The target is a DUF4365 domain-containing protein from Pseudonocardiaceae, or possibly one domain of it.

Target sequence: MTLDRRQHQGLFGEVFVRALAVAAGLTVAKTDPDVTGDDFLFGYPGQLAGTYFPRIEVQVKSWSRPNNGSPFWRYPMKVEHYNNLVYRTLIPRFLILVIVPENADQYVIGTHGHLRLQHAAYWASFTGRPEIDPRRRSTVTAEVPRTNLLTAGKLVELFEDSPPGEVLF

Starting binder sequence: DEIEELLKKIIAVGEMIVKLIQAIKKNAKSGSKKSRREARRNFRDLRVFLKEFAELFEEFIEAVQ

Predicted structure:
């Protein structure tokens, strides 16, 4: 018996993001999304921007790429999960959207020279935006700029705080 | 060197724990709906950091033996 397709896609997205975090030299703690609303707690093991051992939290969503010409990935998201990203909390929170192939056989392409995880991850911050009343709607469109490519280097840059309420586009 | 780095991590996690407890205490005084939501998030984070603190402490004990 194979994994459920949705479960399989989610697990691969988490592996994709963990690979980036490990490559960036970050500490990685897997969190329970039903308890914290986040998938990972990352830590920078050292001094960065005046803080020793700073932390960020991330939600990871996997998505088979829709075909459109928009400058944004327009990801449909449960309002409950979105609201976890808007609150101004002590630890910064980000959405990471992993664009994956529809066919799981294509998640990883191996050669003698490399192992390629497909296709790419993107990031967004929604801190400081208005929360949405879940009694009025159950879903919201989260816009993730297509230019916000998540690399190992960019992941470290997320620890260097922006002022609260800044929108990253 | 290794012990010093472990102590730095323990201190940083301890400082985060103190800040989270202070935030929860402030939430309790407010009583607003916003404060209740913030308190729930702070409690969730506190649980994670308490676990990390315990793990770092065990590493420290092993390192000084």
């Amino acid at each position: 018996m194979t994994l459920d397709r949705r479960q399989h896609q989610g697990l691969f997205g988490e592996v994709f993001v963990r690979a980036l975090a490990v490559a960036a030299g970050l500490t990685v703690a897997k969190t329970d999304p039903d308890v914290t609303g986040d998938d990972f707690l990352f830590g920078y093991p050292g001094q960065l921007a005046g803080t020793y051992f700073p932390r960020i939290e991330v939600q990871v969503k996997s998505w088979s790429r829709p075909n459109n010409g928009s400058p944004f990935w327009r990801y449909p998201m449960k309002v409950e999960h979105y609201n976890n990203l808007v609150y101004r909390t002590l630890i910064p929170r980000f959405l990471i959207l992993v664009i994956v192939p529809e066919n799981a056989d294509q998640y990883v392409i191996g050669t003698h020279g490399h192992l390629r995880l497909q296709h790419a991850a993107y990031w967004a911050s929604f801190t400081g935006r208005p929360e949405i009343d879940p009694r009025r709607r159950s879903t919201v469109t989260a816009e993730v700029p297509r230019t916000n490519l998540l690399t190992a280097g960019k992941l470290v840059e997320l620890f260097e705080d922006s002022p609260p309420g800044e929108v990253l586009f | 060197d290794e012990i010093e780095e472990l102590l730095k991590k323990i201190i940083a996690v301890g400082e985060m724990i103190v800040k989270l407890i202070q935030a929860i205490k402030k939430n309790a005084k407010s009583g607003s709906k916003k404060s209740r939501r913030e308190a729930r998030r702070n409690f969730r984070d506190l649980r994670v950091f308490l676990k990390e603190f315990a793990e770092l402490f065990e590493e420290f004990i092993e390192a000084v033996q």

All structures here are predicted, and every binding outcome is computed from them rather than measured.

The first round changes the binder's leucine 20 to alanine and glutamate 38 to arginine, and the result is predicted to bind worse than the start. Leu20 rests against the target's Leu90, while Glu38 only grazes its Arg88. The variant has no reliable placement, but a smaller hydrophobic surface or a new positive charge near Arg88 could be responsible.

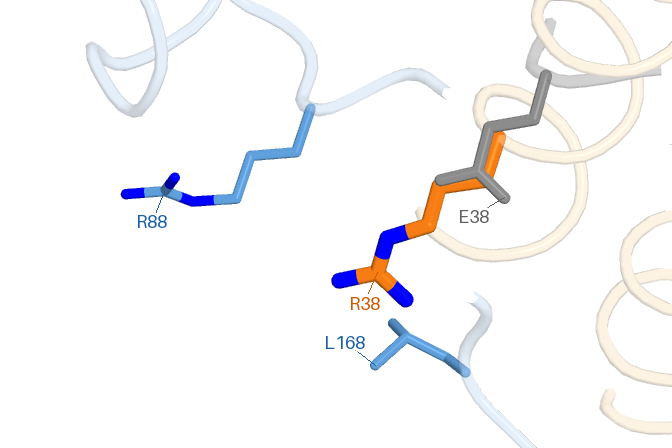
Glutamate 38 to arginine near the target's Arg88 and Leu168, with the old side chain in gray, the new one in orange and target residues in blue. These views use one predicted model apiece and draw its polar contacts as dashes; the text goes by what most predictions agree on, which may be fewer bonds.

The variant with arginine 37 to tyrosine and glutamate 52 to lysine is a worse predicted binder than the start. The binder's Arg37 pairs with the target's Glu131 and hydrogen bonds to its Tyr87, while the binder's Glu52 pairs with the target's Arg55. No dependable pose emerges, and neither replacement has the charge to keep its salt bridge.

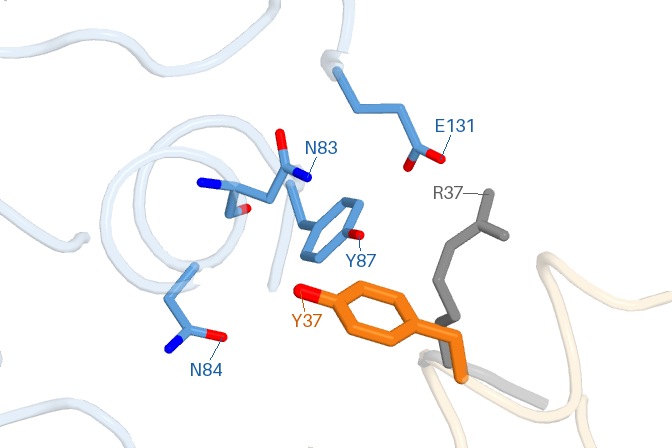
Arginine 37 to tyrosine, overlaid on the earlier pose, with the target's Asn83, Asn84, Tyr87 and Glu131.

The binder is next changed by phenylalanine 49 to tyrosine and glutamate 52 to lysine. What follows is a large predicted loss of binding. Phe49 lies against the target's Leu41, Arg55 and Ile91, a largely hydrophobic patch that may not welcome a hydroxyl, and Lys52 could repel Arg55. With the placement uncertain, both remain inferences.

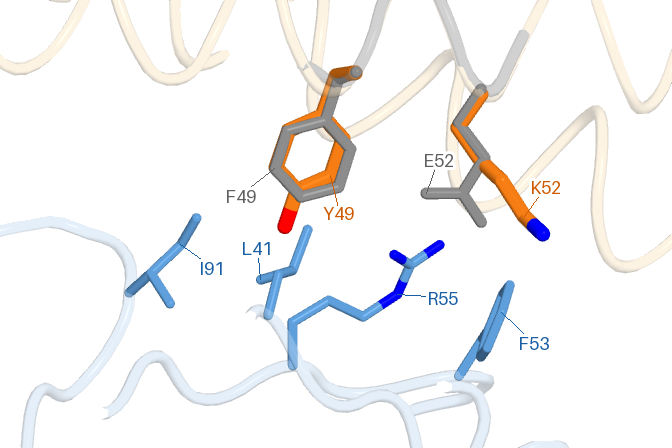
Phenylalanine 49 to tyrosine and glutamate 52 to lysine, overlaid on the earlier pose, with the target's Leu41, Phe53, Arg55 and Ile91.

With lysine 8 to glutamate and leucine 20 to phenylalanine, the binder is expected to bind about as well as before. Phe20 inherits the contact with the target's Leu90, but Glu8 gives up the packing on its Tyr52. The pose shifts: the binder's Glu5 loses its hydrogen bond to Tyr52, while its Val13, Met16 and Lys34 reach the target's Tyr52, Thr51 and Tyr87, respectively. Gains and losses may cancel, and the starting design stays.

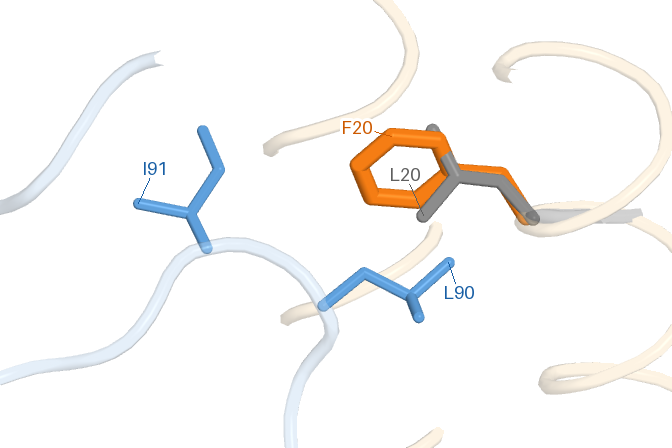
Leucine 20 to phenylalanine, with the old binder overlaid on the new pose, beside the target's Leu90 and Ile91.

Valine 48 to isoleucine with glutamate 52 to phenylalanine gives a far worse predicted binder, with no trustworthy pose. Val48 only brushes the target's Leu41, so extra bulk there has uncertain value. Phe52 cannot form the salt bridge to the target's Arg55, a likely cost, though this round does not isolate it.

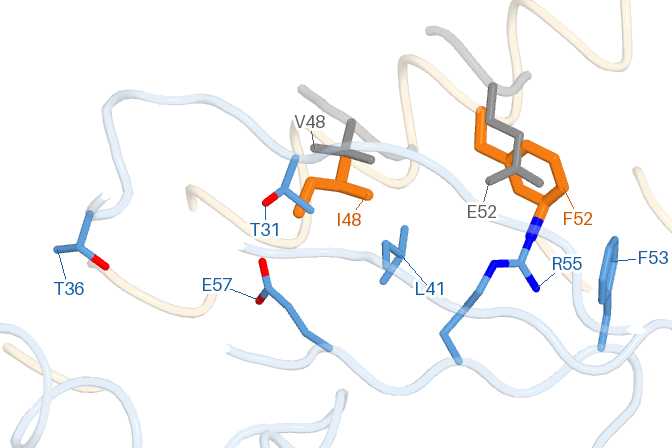
Valine 48 to isoleucine and glutamate 52 to phenylalanine, with target residues including Leu41, Phe53 and Arg55.

The next round makes one change, phenylalanine 49 to proline, and modelled binding is impaired. Proline removes the ring that covers the target's Leu41, Arg55 and Ile91, and it also tends to bend a helix. Either effect could explain why the binder no longer settles into a clear position.

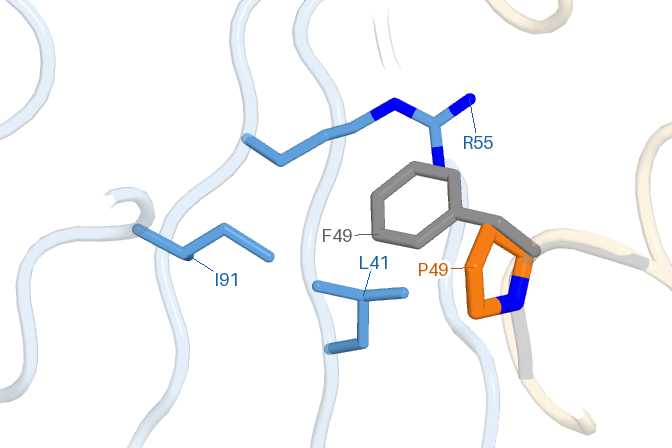
Phenylalanine 49 to proline, overlaid on the earlier pose, with the target's Leu41, Arg55 and Ile91.

With lysine 33 to arginine and phenylalanine 57 to valine, both in the second helix, the binder is predicted to bind far better. Neither original residue touches the target consistently, nor does Val57, and Arg33 approaches the target's like-charged Arg135, so these contacts do not explain the gain. Elsewhere, the binder's Lys19 and Lys34 meet the target's Leu90 and Tyr87, and its Arg41 leaves the target's Asn84 and Tyr87 for a salt bridge with the target's Glu57. The effect may be indirect. Both changes carry forward.

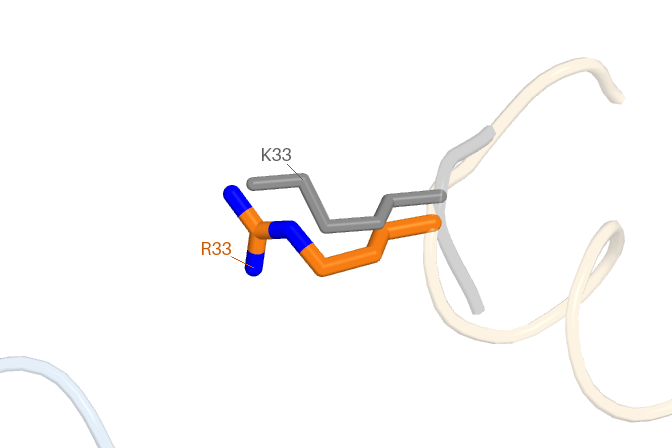
Lysine 33 to arginine, with the old binder overlaid on the new pose and no target residue near enough to draw.

The variant with leucine 20 to glutamate and phenylalanine 49 to leucine is a far worse predicted binder than the best design so far. Its placement is unresolved. Glu20 would bring a charge against the target's hydrophobic Leu90, and Leu49 would offer no flat ring to the target's Leu41, Arg55 and Ile91.

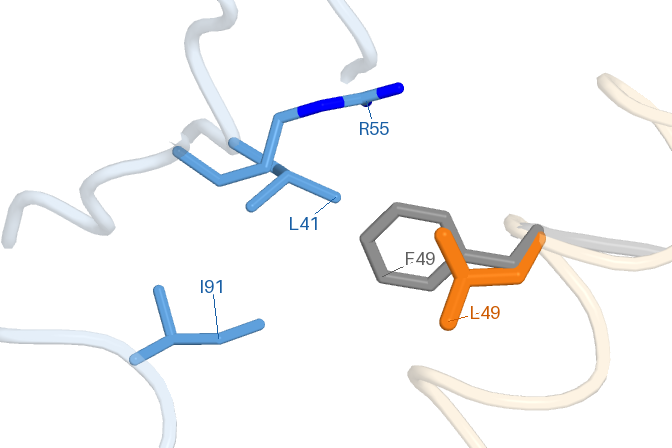
Phenylalanine 49 to leucine, overlaid on the earlier pose, with the target's Leu41, Arg55 and Ile91.

Lysine 8 to tyrosine and serine 30 to methionine come next, and predicted binding falls steeply. Tyr8 still leans on the target's Tyr52, but the binder's Glu5 and Lys9 lose their hold on that ring, perhaps crowded out. Position 30 has no lasting target contact either way. The binder's Arg41 trades the target's Glu57 for Asn84, and its Glu38 reaches the target's Tyr87 and Arg88 backbone, apparently without making up the loss.

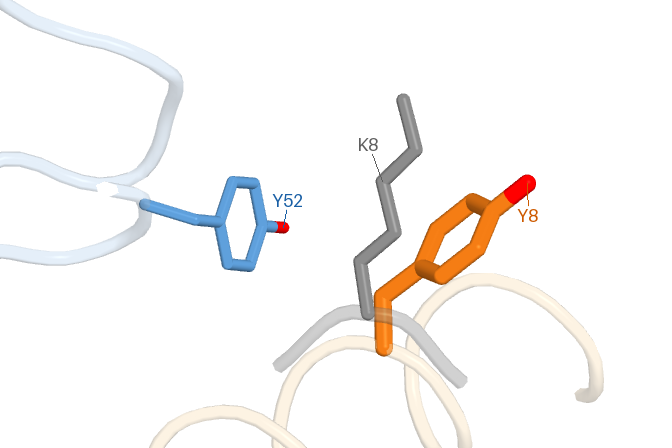
Lysine 8 to tyrosine beside the target's Tyr52.

With valine 13 to threonine and arginine 44 to lysine, the binder is expected to bind better. Val13 packs against the target's Phe53, whereas the similarly sized Thr13 hydrogen bonds to its Arg55. Lys44 keeps the salt bridges to the target's Asp38 and Glu57 and adds a hydrogen bond to its Thr36, though it leaves Thr31 and nears the positive Arg93. The binder's Met16 also moves from the target's Leu90 to Ile91, and its Lys9 reaches the target's Pro45. Either new hydrogen bond may help, and both changes are kept.

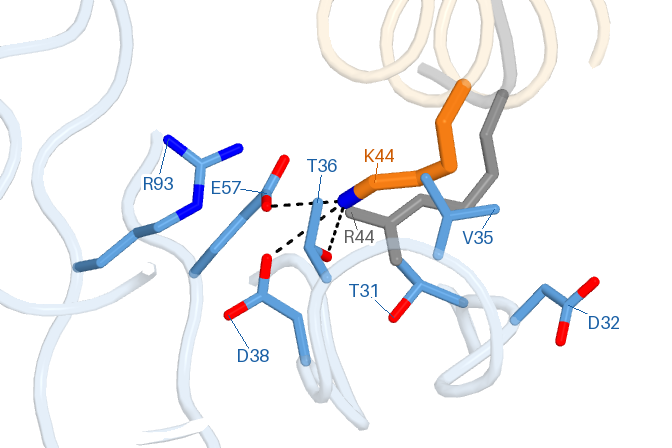
Arginine 44 to lysine among target residues including Val35, Thr36, Asp38, Glu57 and Arg93.

Glutamate 5 to leucine with lysine 8 to tyrosine makes a far worse predicted binder than the best design so far. Both original residues engage the target's Tyr52, Glu5 through a hydrogen bond that leucine cannot make. No reliable pose is found, but Tyr8 has now accompanied two large losses, which suggests a ring fits poorly here.

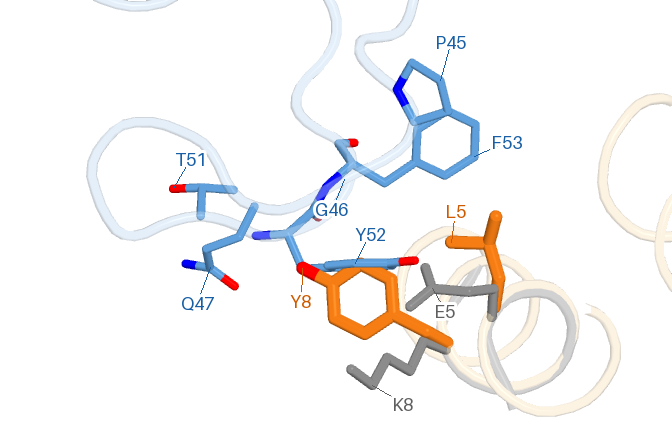
Glutamate 5 to leucine and lysine 8 to tyrosine, overlaid on the earlier pose, with target residues including Pro45, Tyr52 and Phe53.

The binder is then changed by lysine 9 to arginine and phenylalanine 49 to tryptophan. Computed binding drops sharply, leaving the pose in doubt. Lys9 lies along the target's Pro45, Tyr52 and Phe53, where arginine would bring a broader charged tip. Trp49 may be too large for the patch at the target's Leu41, Arg55 and Ile91.

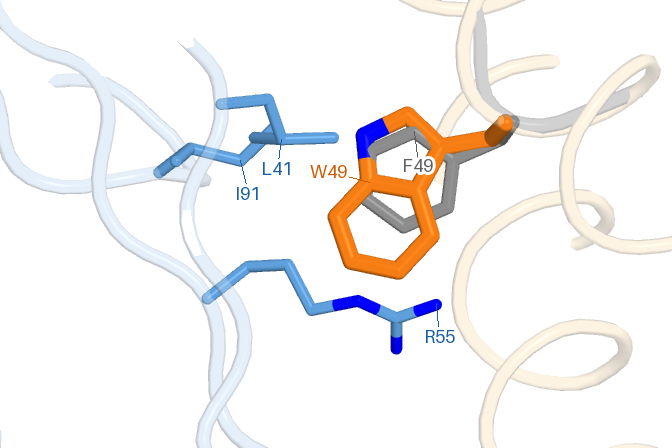
Phenylalanine 49 to tryptophan, overlaid on the earlier pose, with the target's Leu41, Arg55 and Ile91.

With aspartate 45 to histidine alone, the binder is predicted to bind about the same. Asp45 forms a salt bridge with the target's Arg93 but sits close to the target's negative Glu57. His45 gives up the bridge, hydrogen bonds to Glu57 and still touches the target's Ile91. This looks like an even exchange on a surface carrying both charges, and Asp45 stays.

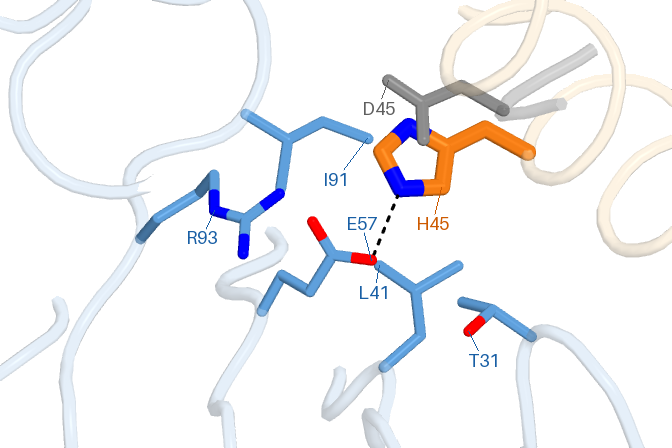
Aspartate 45 to histidine with the target's Thr31, Leu41, Glu57, Ile91 and Arg93.

The variant with alanine 12 to glutamine and glutamate 59 to arginine is a worse predicted binder than the best design so far. Gln12 touches the target's Tyr52 and Phe53 just as Ala12 does, and position 59 makes no regular contact in either form. The contacts leave the loss unexplained, although a long polar side chain may sit less comfortably against these rings.

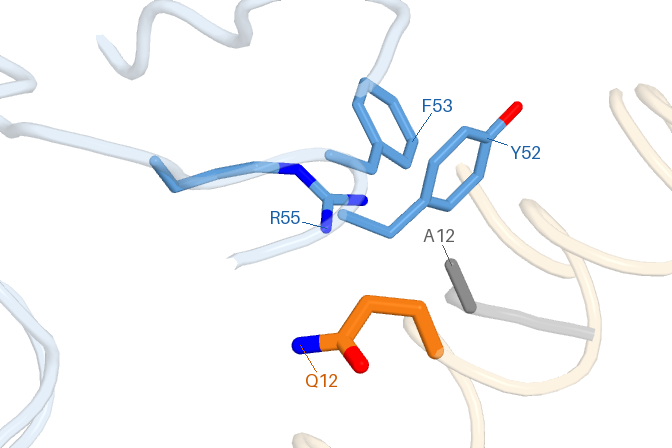
Alanine 12 to glutamine with the target's Tyr52, Phe53 and Arg55.

Leucine 20 to asparagine and arginine 40 to lysine lead to a large impairment in predicted binding, with no convincing placement. Arg40 only skims the target's Val35, and lysine preserves its charge. The likelier cause is polar Asn20 facing the target's Leu90, in line with the losses that accompany alanine and glutamate there.

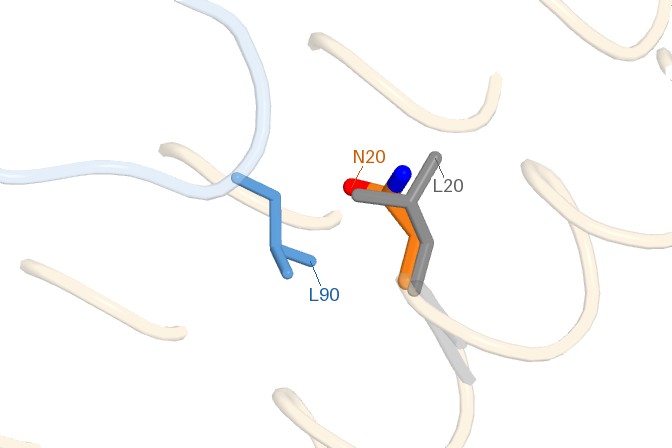
Leucine 20 to asparagine, overlaid on the earlier pose, beside the target's Leu90.

With lysine 9 to phenylalanine and phenylalanine 49 to histidine, the binder is expected to bind far worse. Phe9 would put a rigid ring against the target's Pro45, Tyr52 and Phe53, and His49 a smaller, more polar ring against its Leu41, Arg55 and Ile91. The pose is too uncertain to separate their effects.

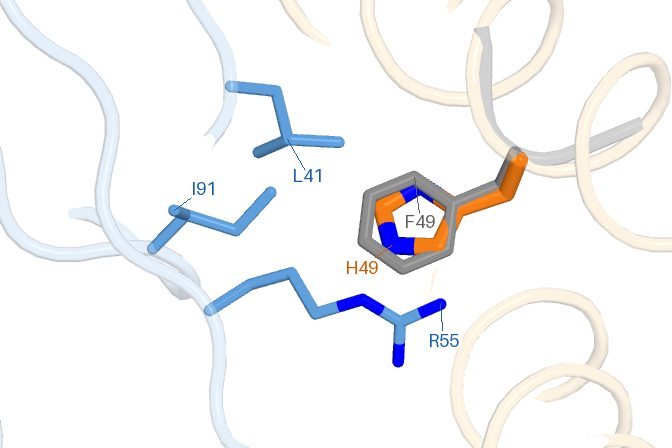
Phenylalanine 49 to histidine, overlaid on the earlier pose, with the target's Leu41, Arg55 and Ile91.

Lysine 9 to methionine, on its own, gives a better predicted binder than the best design so far. Met9 touches the same target residues as Lys9, namely Pro45, Tyr52 and Phe53. It probably suits this hydrophobic patch because it keeps lysine's flexible, unbranched shape while shedding the charge. The change carries forward.

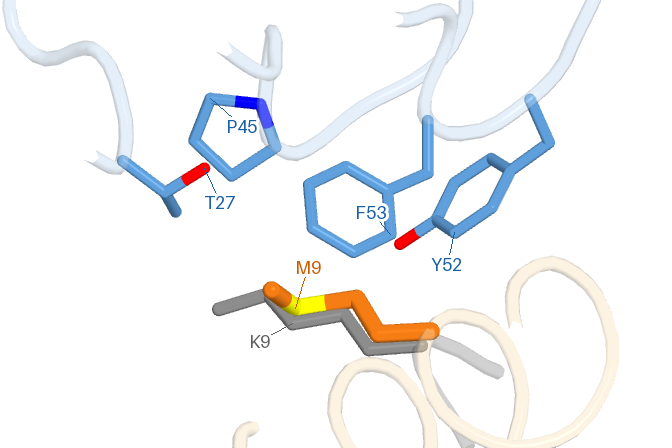
Lysine 9 to methionine with the target's Thr27, Pro45, Tyr52 and Phe53.

The binder is changed by methionine 9 to phenylalanine and valine 48 to leucine, and predicted binding weakens. Phe9 still meets the target's Pro45, Tyr52 and Phe53, and Leu48, like Val48, meets its Thr31 and Leu41. The unchanged partners do not explain the loss, but either larger side chain may fit less well.

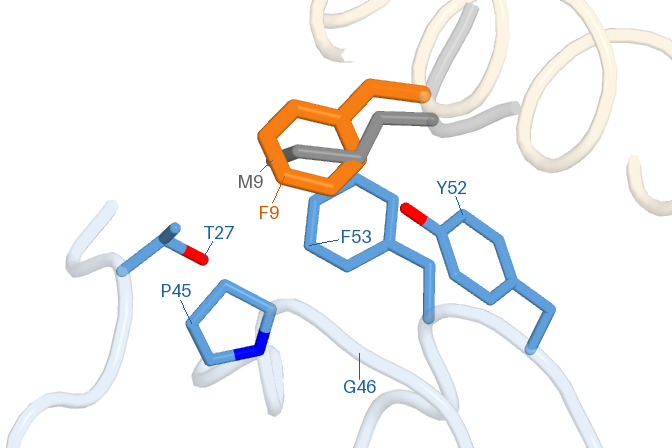
Methionine 9 to phenylalanine with the target's Thr27, Pro45, Gly46, Tyr52 and Phe53.

The best design overall carries lysine 9 to methionine, valine 13 to threonine, lysine 33 to arginine, arginine 44 to lysine and phenylalanine 57 to valine. It is predicted to bind far better than the start, with a confidently modelled interface.

Final binder sequence: DEIEELLKMIIATGEMIVKLIQAIKKNAKSGSRKSRREARRNFKDLRVFLKEFAELVEEFIEAVQ

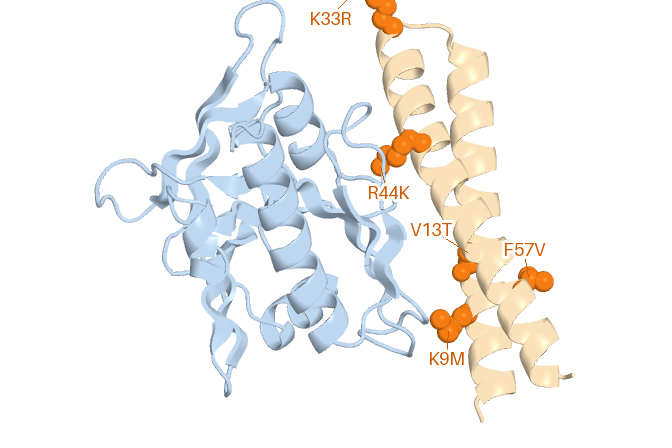
The whole final complex, with the target in pale blue, the binder in pale orange and side chains that differ from the start as orange spheres.

On the binder's first helix, the predictions favor flexible, uncharged Met9 against the target's Pro45, Tyr52 and Phe53, the only gain traced to a single change. Around it they favor small Ala12, Glu5 hydrogen bonding to Tyr52, and no tyrosine at position 8. Thr13 offers a hydroxyl to the target's Arg55, and position 20 appears to need a sizeable hydrophobic side chain for the target's Leu90.

On the second helix, they favor Phe49 over the target's Leu41, Arg55 and Ile91, with compact Val48 beside it. Every variant replacing Phe49 fares worse, though only proline is tried alone. The binder's charges should match the target's: Glu52 for Arg55, Lys44 for Asp38 and Glu57, and Arg37 for Glu131. Position 45 accepts aspartate or histidine. Arg33 and Val57 are worth keeping together, since they bring the largest predicted gain despite having no clear favorable contact. The predictions discourage polar side chains facing Leu90, loss of the negative charge beside Arg55, and added bulk at positions 9, 12 and 48, though most of that evidence comes from paired changes.